# Fitting a nanobody to a histidine kinase surface

How do you cover an oily patch of protein without stranding the polar groups around it? This site on a Streptosporangiales histidine kinase, possibly a single domain of it, mixes leucines and phenylalanines with arginines, glutamates and glutamines. Burying the first kind is usually favorable, while the second kind needs partners to replace the water it loses.

Target sequence: MSHPLGTSPAPRRTPLDAEERVRAEAGFVPLVAQQLAENGRFRVSADTPELVEVFQGVARKVGELLGRPVVSYSNGRYMVITFAQGSALG

Starting nanobody: EVQLVESGGGLVQPGGSLTLSCAASGFTSSIQATAWYRQAPGKKRELVAFIDFLGMPDYMDSVKGRFTISRDNAKNSVYLQMNSLRAEDTAVYYCAASLEGKPTLSWGQGTLVTVSS

Modelled complex:
């Protein structure tokens, strides 16, 4: 028994109220934009439908910020945000 | 504007522990998220962990279970507890913050962590 806090530390961020949703989306935009600029992609834990929706909103805002199409997809445990095919120059 | 100052770096043996601190000053109420990055010699800077204004953390896979990010709002500080350190964790560690109304991260100067036997 080595990690009593770490055996199932699924941070549950949902449900978010409207203000929390806006702040969460805004707070991730510069971080995700930086990751796309440096690595072309960003991966994050997003294991609830609400978190998936937050990061879909982040992806849209990052695309607007960078002036380039950005897409996202989920596998049920994590979300990947990346430049759309054929528009990446970074 | 926000200033970020990292501290707590140093030399440690493999298996050891360090706590890094990121102290924020200035318009700290504008901080929406704080992240730790690291850059090893000859490598690209990489995201290690982040914590948002709700206190929700996430980590790169190679540090999960070993590193813990935390926040103390009263001290305007974010911490990175690093346990079970490995040689591959050797890097300059940077604190970065996402600020309301700003499109890019604000960065500190970095603190060096060396893990060497």
């Amino acid at each position: 028994m080595s990690h009593p806090l770490g055996t199932s530390p699924a941070p549950r961020r949902t449900p978010l109220d409207a203000e929390e949703r806006v702040r969460a989306e805004a707070g991730f935009v510069p971080l995700v934009a930086q990751q796309l600029a440096e690595n072309g992609r960003f991966r994050v834990s997003a294991d609830t439908p609400e978190l998936v929706e937050v990061f879909q909103g982040v992806a849209r805002k990052v695309g607007e910020l960078l002036g380039r199409p950005v897409v996202s997809y989920s596998n049920g445990r994590y979300m990947v945000i990346t430049f759309a095919q054929g528009s990446a120059l970074g | 504007e926000v200033q970020l100052v990292e501290s707590g770096g140093g030399l440690v043996q493999p298996g050891g522990s360090l706590t890094l601190s990121c102290a924020a000053s200035g318009f700290t109420s504008s901080i929406q998220a704080t992240a730790w990055y690291r850059q090893a010699p000859g490598k690209k800077r990489e995201l290690v962990a982040f914590i948002d204004f709700l206190g929700m953390p996430d980590y790169m896979d190679s540090v999960k279970g070993r590193f813990t990010i935390s926040r103390d709002n009263a001290k305007n500080s974010v911490y990175l507890q690093m346990n079970s350190l490995r040689a591959e964790d050797t890097a300059v560690y940077y604190c970065a913050a996402s600020l309301e109304g700003k499109p890019t991260l604000s960065w500190g100067q970095g603190t060096l962590v060396t893990v060497s036997s």

All structures and outcomes here are model predictions, so experiments might tell a different story. Each mutant carries one swap in the nanobody and is compared with the current lead, the best design so far. Residues are numbered sequentially along each chain, with no antibody numbering scheme.

## 1. Ser98→Ile

Ser98, in the nanobody's CDR3 loop, hydrogen-bonds to the backbone of target Gly27 and nestles against that glycine and Pro30. The mutant scores far below the starting design, which remains the current lead.

No reliable binding arrangement emerges. Isoleucine cannot make the hydrogen bond, and its branched side chain probably crowds the target helix.

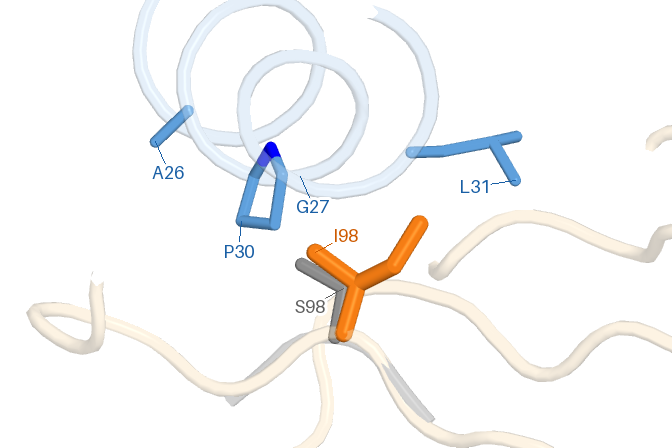
Ser98→Ile laid onto the earlier pose, with the old side chain gray, the new one orange, and target Ala26, Gly27, Pro30 and Leu31 blue. Each close-up shows one of several predicted models, with close polar atoms joined by dashes; a bond that most other predictions lack is treated as absent in the text.

## 2. Phe53→Glu

In CDR2, Phe53 lies across target Glu20, Arg23 and Ala24. Glutamate here is predicted to be severely damaging and is dropped.

The complex can no longer be placed with confidence. The swap removes a broad nonpolar surface and may bring a negative charge too close to target Glu20.

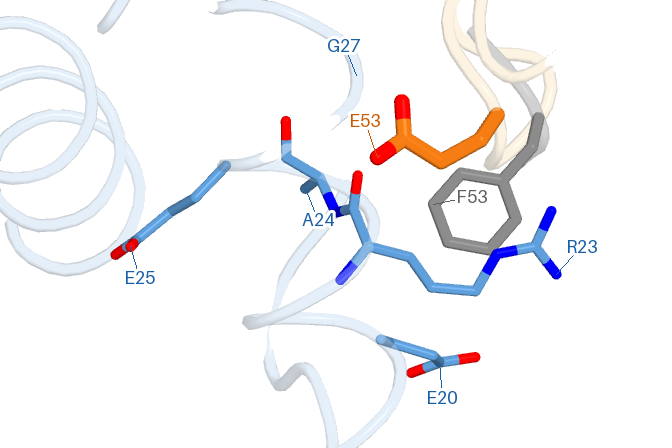
Phe53→Glu laid onto the earlier pose, near target Glu20, Arg23 and Ala24.

## 3. Pro103→Thr

Pro103 in CDR3 rests against target Leu65. The threonine mutant outperforms the starting design in silico and becomes the current lead.

Thr103 keeps the same partner, while nanobody Gln32 gains packing against target Arg23. Removing proline's rigid ring may let the loop settle more comfortably, though the local contact does not explain the gain.

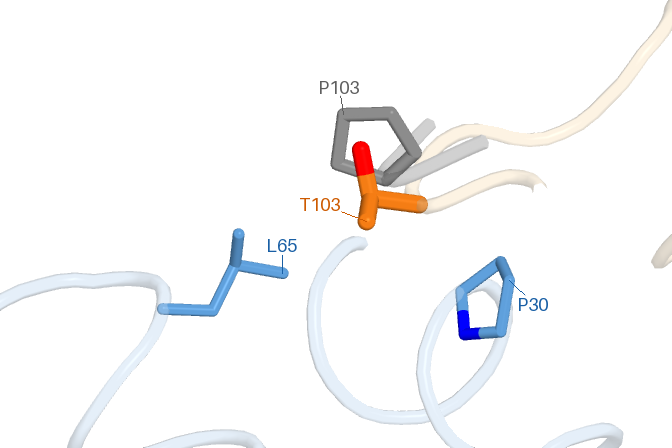
Pro103→Thr beside target Pro30 and Leu65.

## 4. Ser98→Tyr

In the current lead, Ser98 still bonds to the backbone of target Gly27 and touches Pro30. With tyrosine, the design underperforms badly in silico and is set aside.

Its binding geometry is uncertain. Tyrosine has a hydroxyl too, but at the far end of a large ring. Together with the isoleucine result, this suggests there is room only for something small.

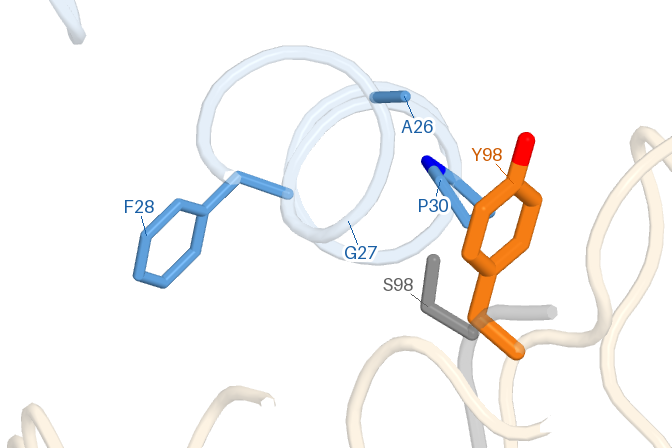
Ser98→Tyr with target Ala26, Gly27, Phe28 and Pro30.

## 5. Leu105→Ile

Leu105 in CDR3 fits against target Pro30, Leu31 and Gln34. Its isomer scores below the current lead, so leucine stays.

Ile105 reaches the same residues, but the nanobody shifts on the target, and its Leu47 picks up target Phe42. Branching closer to the backbone probably makes a poorer fit despite the similar hydrophobicity.

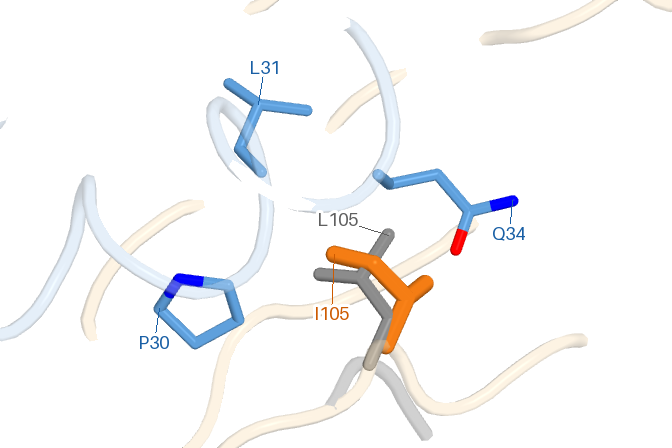
Leu105→Ile against target Pro30, Leu31 and Gln34.

## 6. Ala33→Val

Ala33 in CDR1 makes no consistent contact with the target. Valine is predicted to be advantageous and joins Thr103 in the current lead.

Val33 reaches target Phe28, and nanobody Leu47 gains contact with target Phe42. The extra methyl groups likely fill a gap beside the Phe28 ring, shielding more nonpolar surface from water.

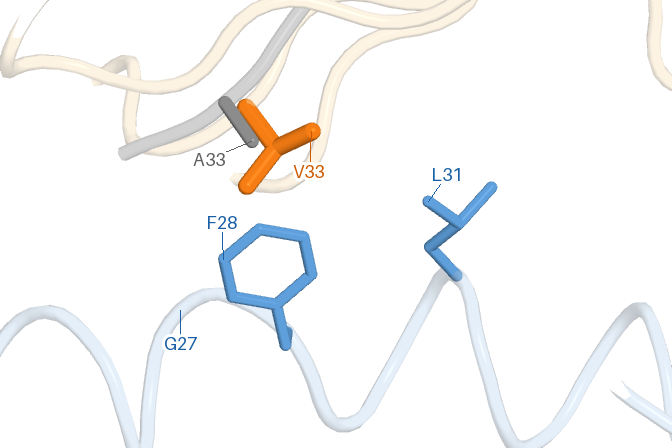
Ala33→Val with target Gly27, Phe28 and Leu31.

## 7. Gln32→Leu

Next door, Gln32 hydrogen-bonds to target Arg23 and lies against both it and Gly27. The leucine mutant scores above the current lead and replaces it.

Leu32 gives up the bond but keeps the packing. Nanobody Val33 adds target Gly27, and nanobody Met56 adds target Phe28 and Phe55, while nanobody Phe53 loses target Glu20. Better nonpolar packing across the interface plausibly outweighs a hydrogen bond that water could also supply.

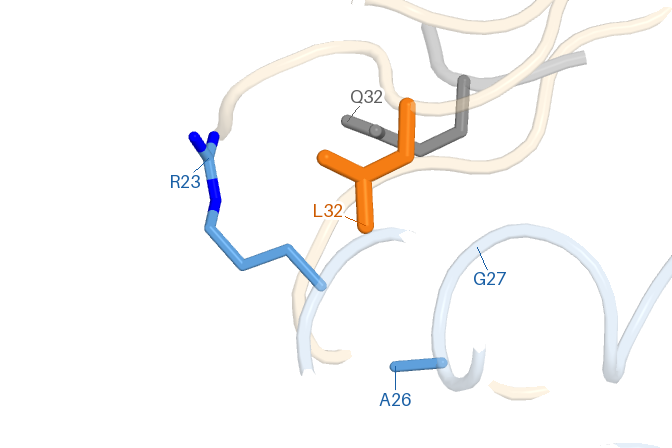
Gln32→Leu beside target Arg23, Ala26 and Gly27.

## 8. Ser30→Tyr

Ser30 in CDR1 forms a hydrogen bond with target Arg23. The mutant scores about level with the current lead and is not adopted.

Tyr30 leans on the arginine instead of bonding to it, so one modest interaction may be replacing another.

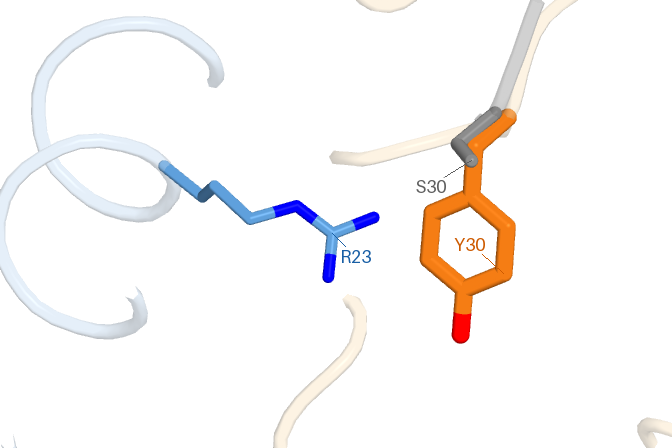
Ser30→Tyr next to target Arg23.

## 9. Asp58→Ile

Asp58 in CDR2 sits against target Ser45, on a strand, and hydrogen-bonds to its backbone and side chain. Isoleucine is predicted to be tolerated without a gain, so aspartate stays.

Ile58 trades those bonds for contact with target Val44 and Phe55, and nanobody Asp61 bonds to target Tyr78. Meanwhile, nanobody Tyr37, Phe50 and Leu54 lose target Leu31, Val44 and Leu16, respectively. The gains and losses appear to cancel.

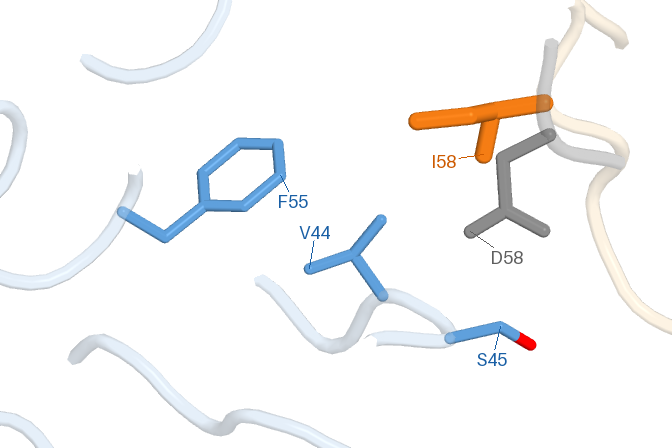
Asp58→Ile with target Val44, Ser45 and Phe55.

## 10. Phe50→Pro

Phe50 in CDR2 meets a hydrophobic cluster of target Phe28, Leu31, Phe42 and Val44. In silico, the proline mutant performs much like the current lead, which is retained.

Pro50 touches only target Phe28, and nanobody Tyr37 loses target Leu31. The contacts do not explain why shedding so much packing costs so little.

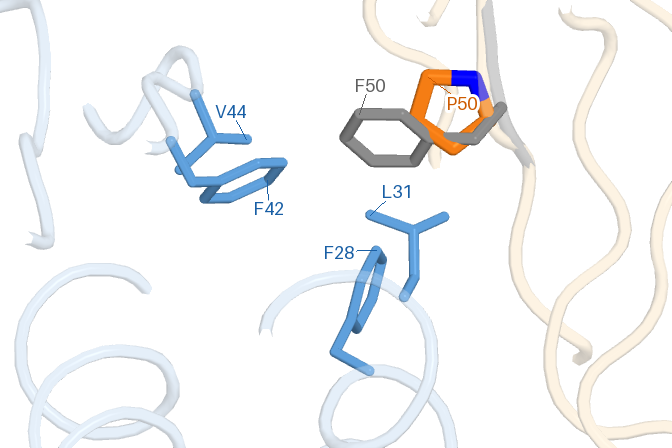
Phe50→Pro facing target Phe28, Leu31, Phe42 and Val44.

## 11. Ser30→Gln

This swap lengthens the polar side chain that bonds to target Arg23. The mutant scores on a par with the current lead, and serine remains.

Gln30 bonds to the same arginine, probably because both side chains are flexible enough to adjust.

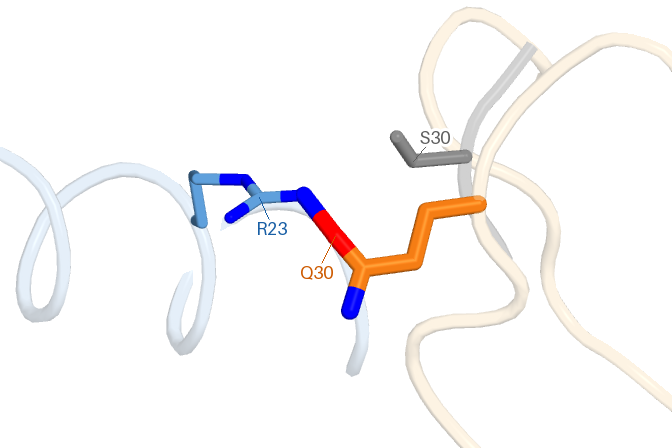
Ser30→Gln next to target Arg23.

## 12. Lys102→Ala

Lys102 in CDR3 only grazes target Pro30. Trimming it to alanine is predicted to be neutral, and the swap is not kept.

Ala102 is just as peripheral, suggesting that lysine's length and charge contribute little here.

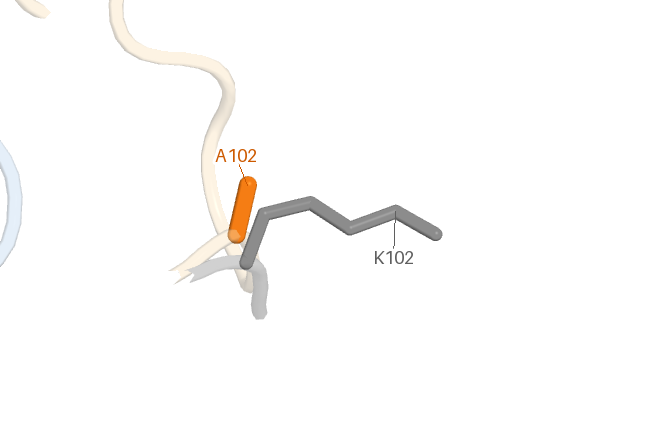
Lys102→Ala, with no target residue near enough to draw.

## 13. Phe53→Tyr

Phe53 now rests on target Arg23 and Ala24. Adding a hydroxyl leaves the design scoring about the same, so the current lead stands.

Tyr53 holds on to the arginine but loses the alanine. Set against the glutamate mutant, this suggests that an uncharged ring suits the position, with some latitude in its details.

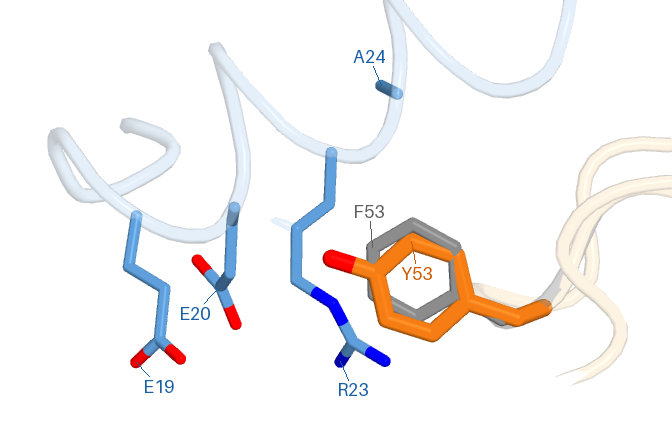
Phe53→Tyr near target Glu19, Glu20, Arg23 and Ala24.

## 14. Asp58→Leu

Leucine replaces the aspartate that hydrogen-bonds to target Ser45. This mutant roughly matches the current lead in silico and does not displace it.

Leu58 reaches target Phe28, Val44, Leu51 and Phe55. Nanobody Phe50 takes over from Met56 against target Phe55, and nanobody Asp61 touches target Tyr78, but nanobody Tyr37 and Leu54 again lose packing. As with isoleucine, nonpolar contact seems merely to repay what is given up.

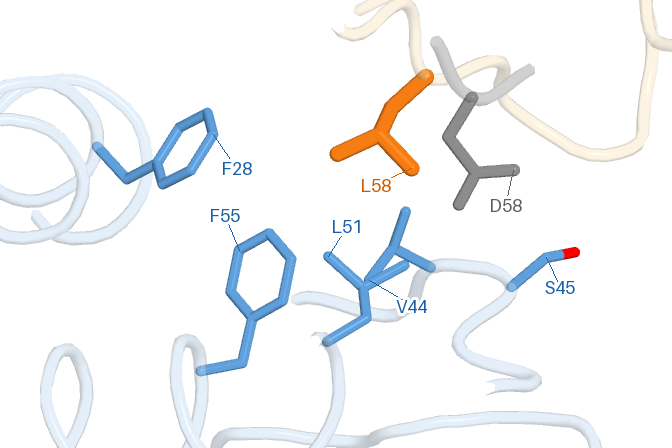
Asp58→Leu among target Phe28, Val44, Ser45, Leu51 and Phe55.

## 15. Lys102→Ser

Here a small polar residue replaces the lysine that skims target Pro30. The swap is predicted to be tolerated but brings no advantage, so lysine stays.

Ser102 makes the same faint contact, consistent with a position at the edge of the interface.

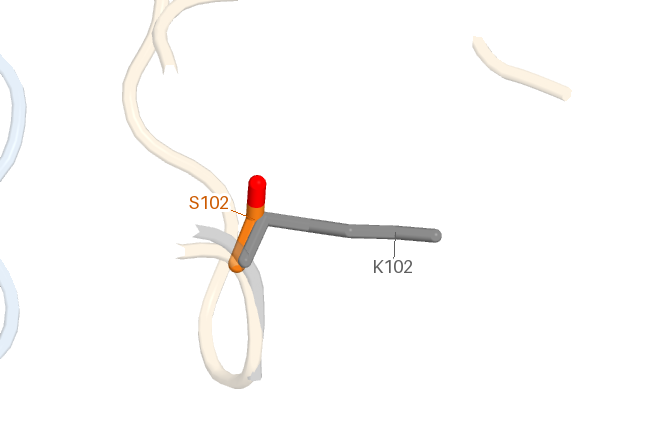
Lys102→Ser, with no target residue in drawing range.

## 16. Ser30→Thr

Threonine adds a methyl group beside the hydroxyl that bonds to target Arg23. The mutant scores neither clearly above nor below the current lead and is not carried forward.

Thr30 loses the bond and only brushes the arginine. Since tyrosine and glutamine are also tolerated, this interaction is probably dispensable.

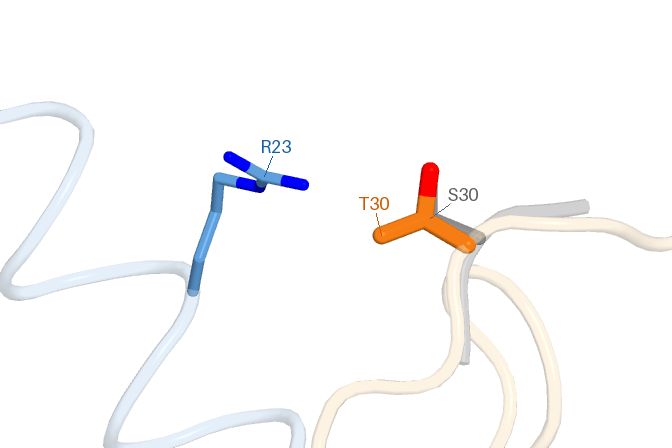
Ser30→Thr next to target Arg23.

## 17. Thr103→Ser

Thr103 sits against target Leu65, and serine removes its methyl group. The predicted effect is negligible, leaving threonine in place.

Ser103 makes only glancing contact with target Pro30 and Leu65. The earlier gain at this position may therefore owe more to replacing proline than to threonine's packing.

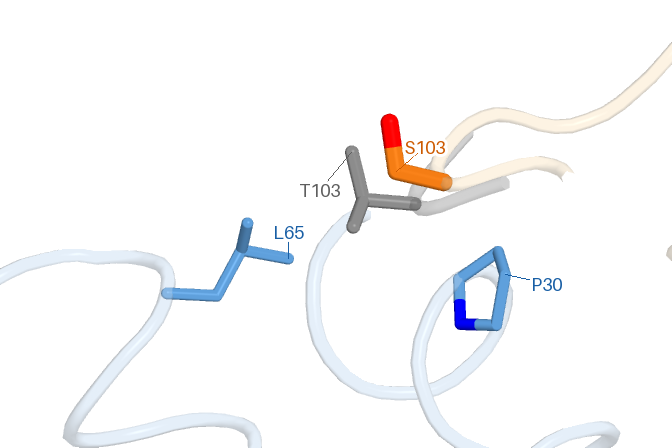
Thr103→Ser beside target Pro30 and Leu65.

## What the predictions favor

The best design of the series carries Gln32→Leu + Ala33→Val + Pro103→Thr. It scores far above the start, and its interface is predicted with confidence.

Final nanobody: EVQLVESGGGLVQPGGSLTLSCAASGFTSSILVTAWYRQAPGKKRELVAFIDFLGMPDYMDSVKGRFTISRDNAKNSVYLQMNSLRAEDTAVYYCAASLEGKTTLSWGQGTLVTVSS

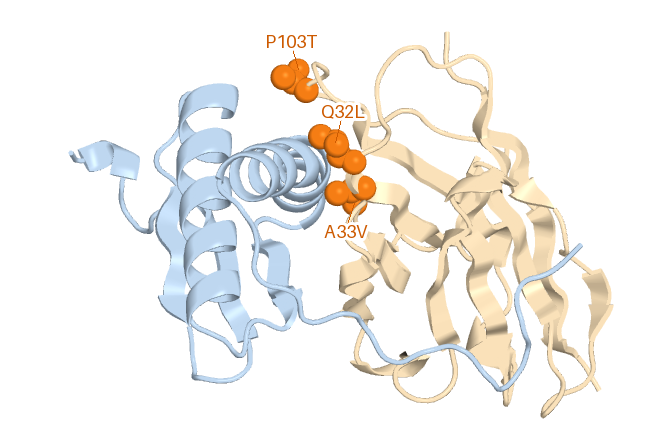
The final complex, with the target pale blue, the nanobody pale orange, and side chains that differ from the start as orange spheres.

The predictions favor a close, largely nonpolar fit along the target helix from Arg23 to Gln34. On the nanobody, that means leucine at 32, valine at 33, an aromatic ring at 53 and leucine at 105. Among them, the small Ser98 bonds to the backbone of target Gly27. At nanobody position 103, threonine is preferred to proline, and serine does about as well.

Polar partners surround this core in the model: nanobody Arg45, Asp61 and Glu100 form salt bridges with target Glu38, Arg43 and Arg23, respectively, although no swap tests their importance. Nanobody positions 30, 50, 58 and 102 accept the replacements tried without improving, so a longer list of contacts need not mean stronger predicted binding.

The swaps to avoid, by these predictions, all face the same helix: a bulky side chain at 98, glutamate in place of the ring at 53, and isoleucine's early branch at 105.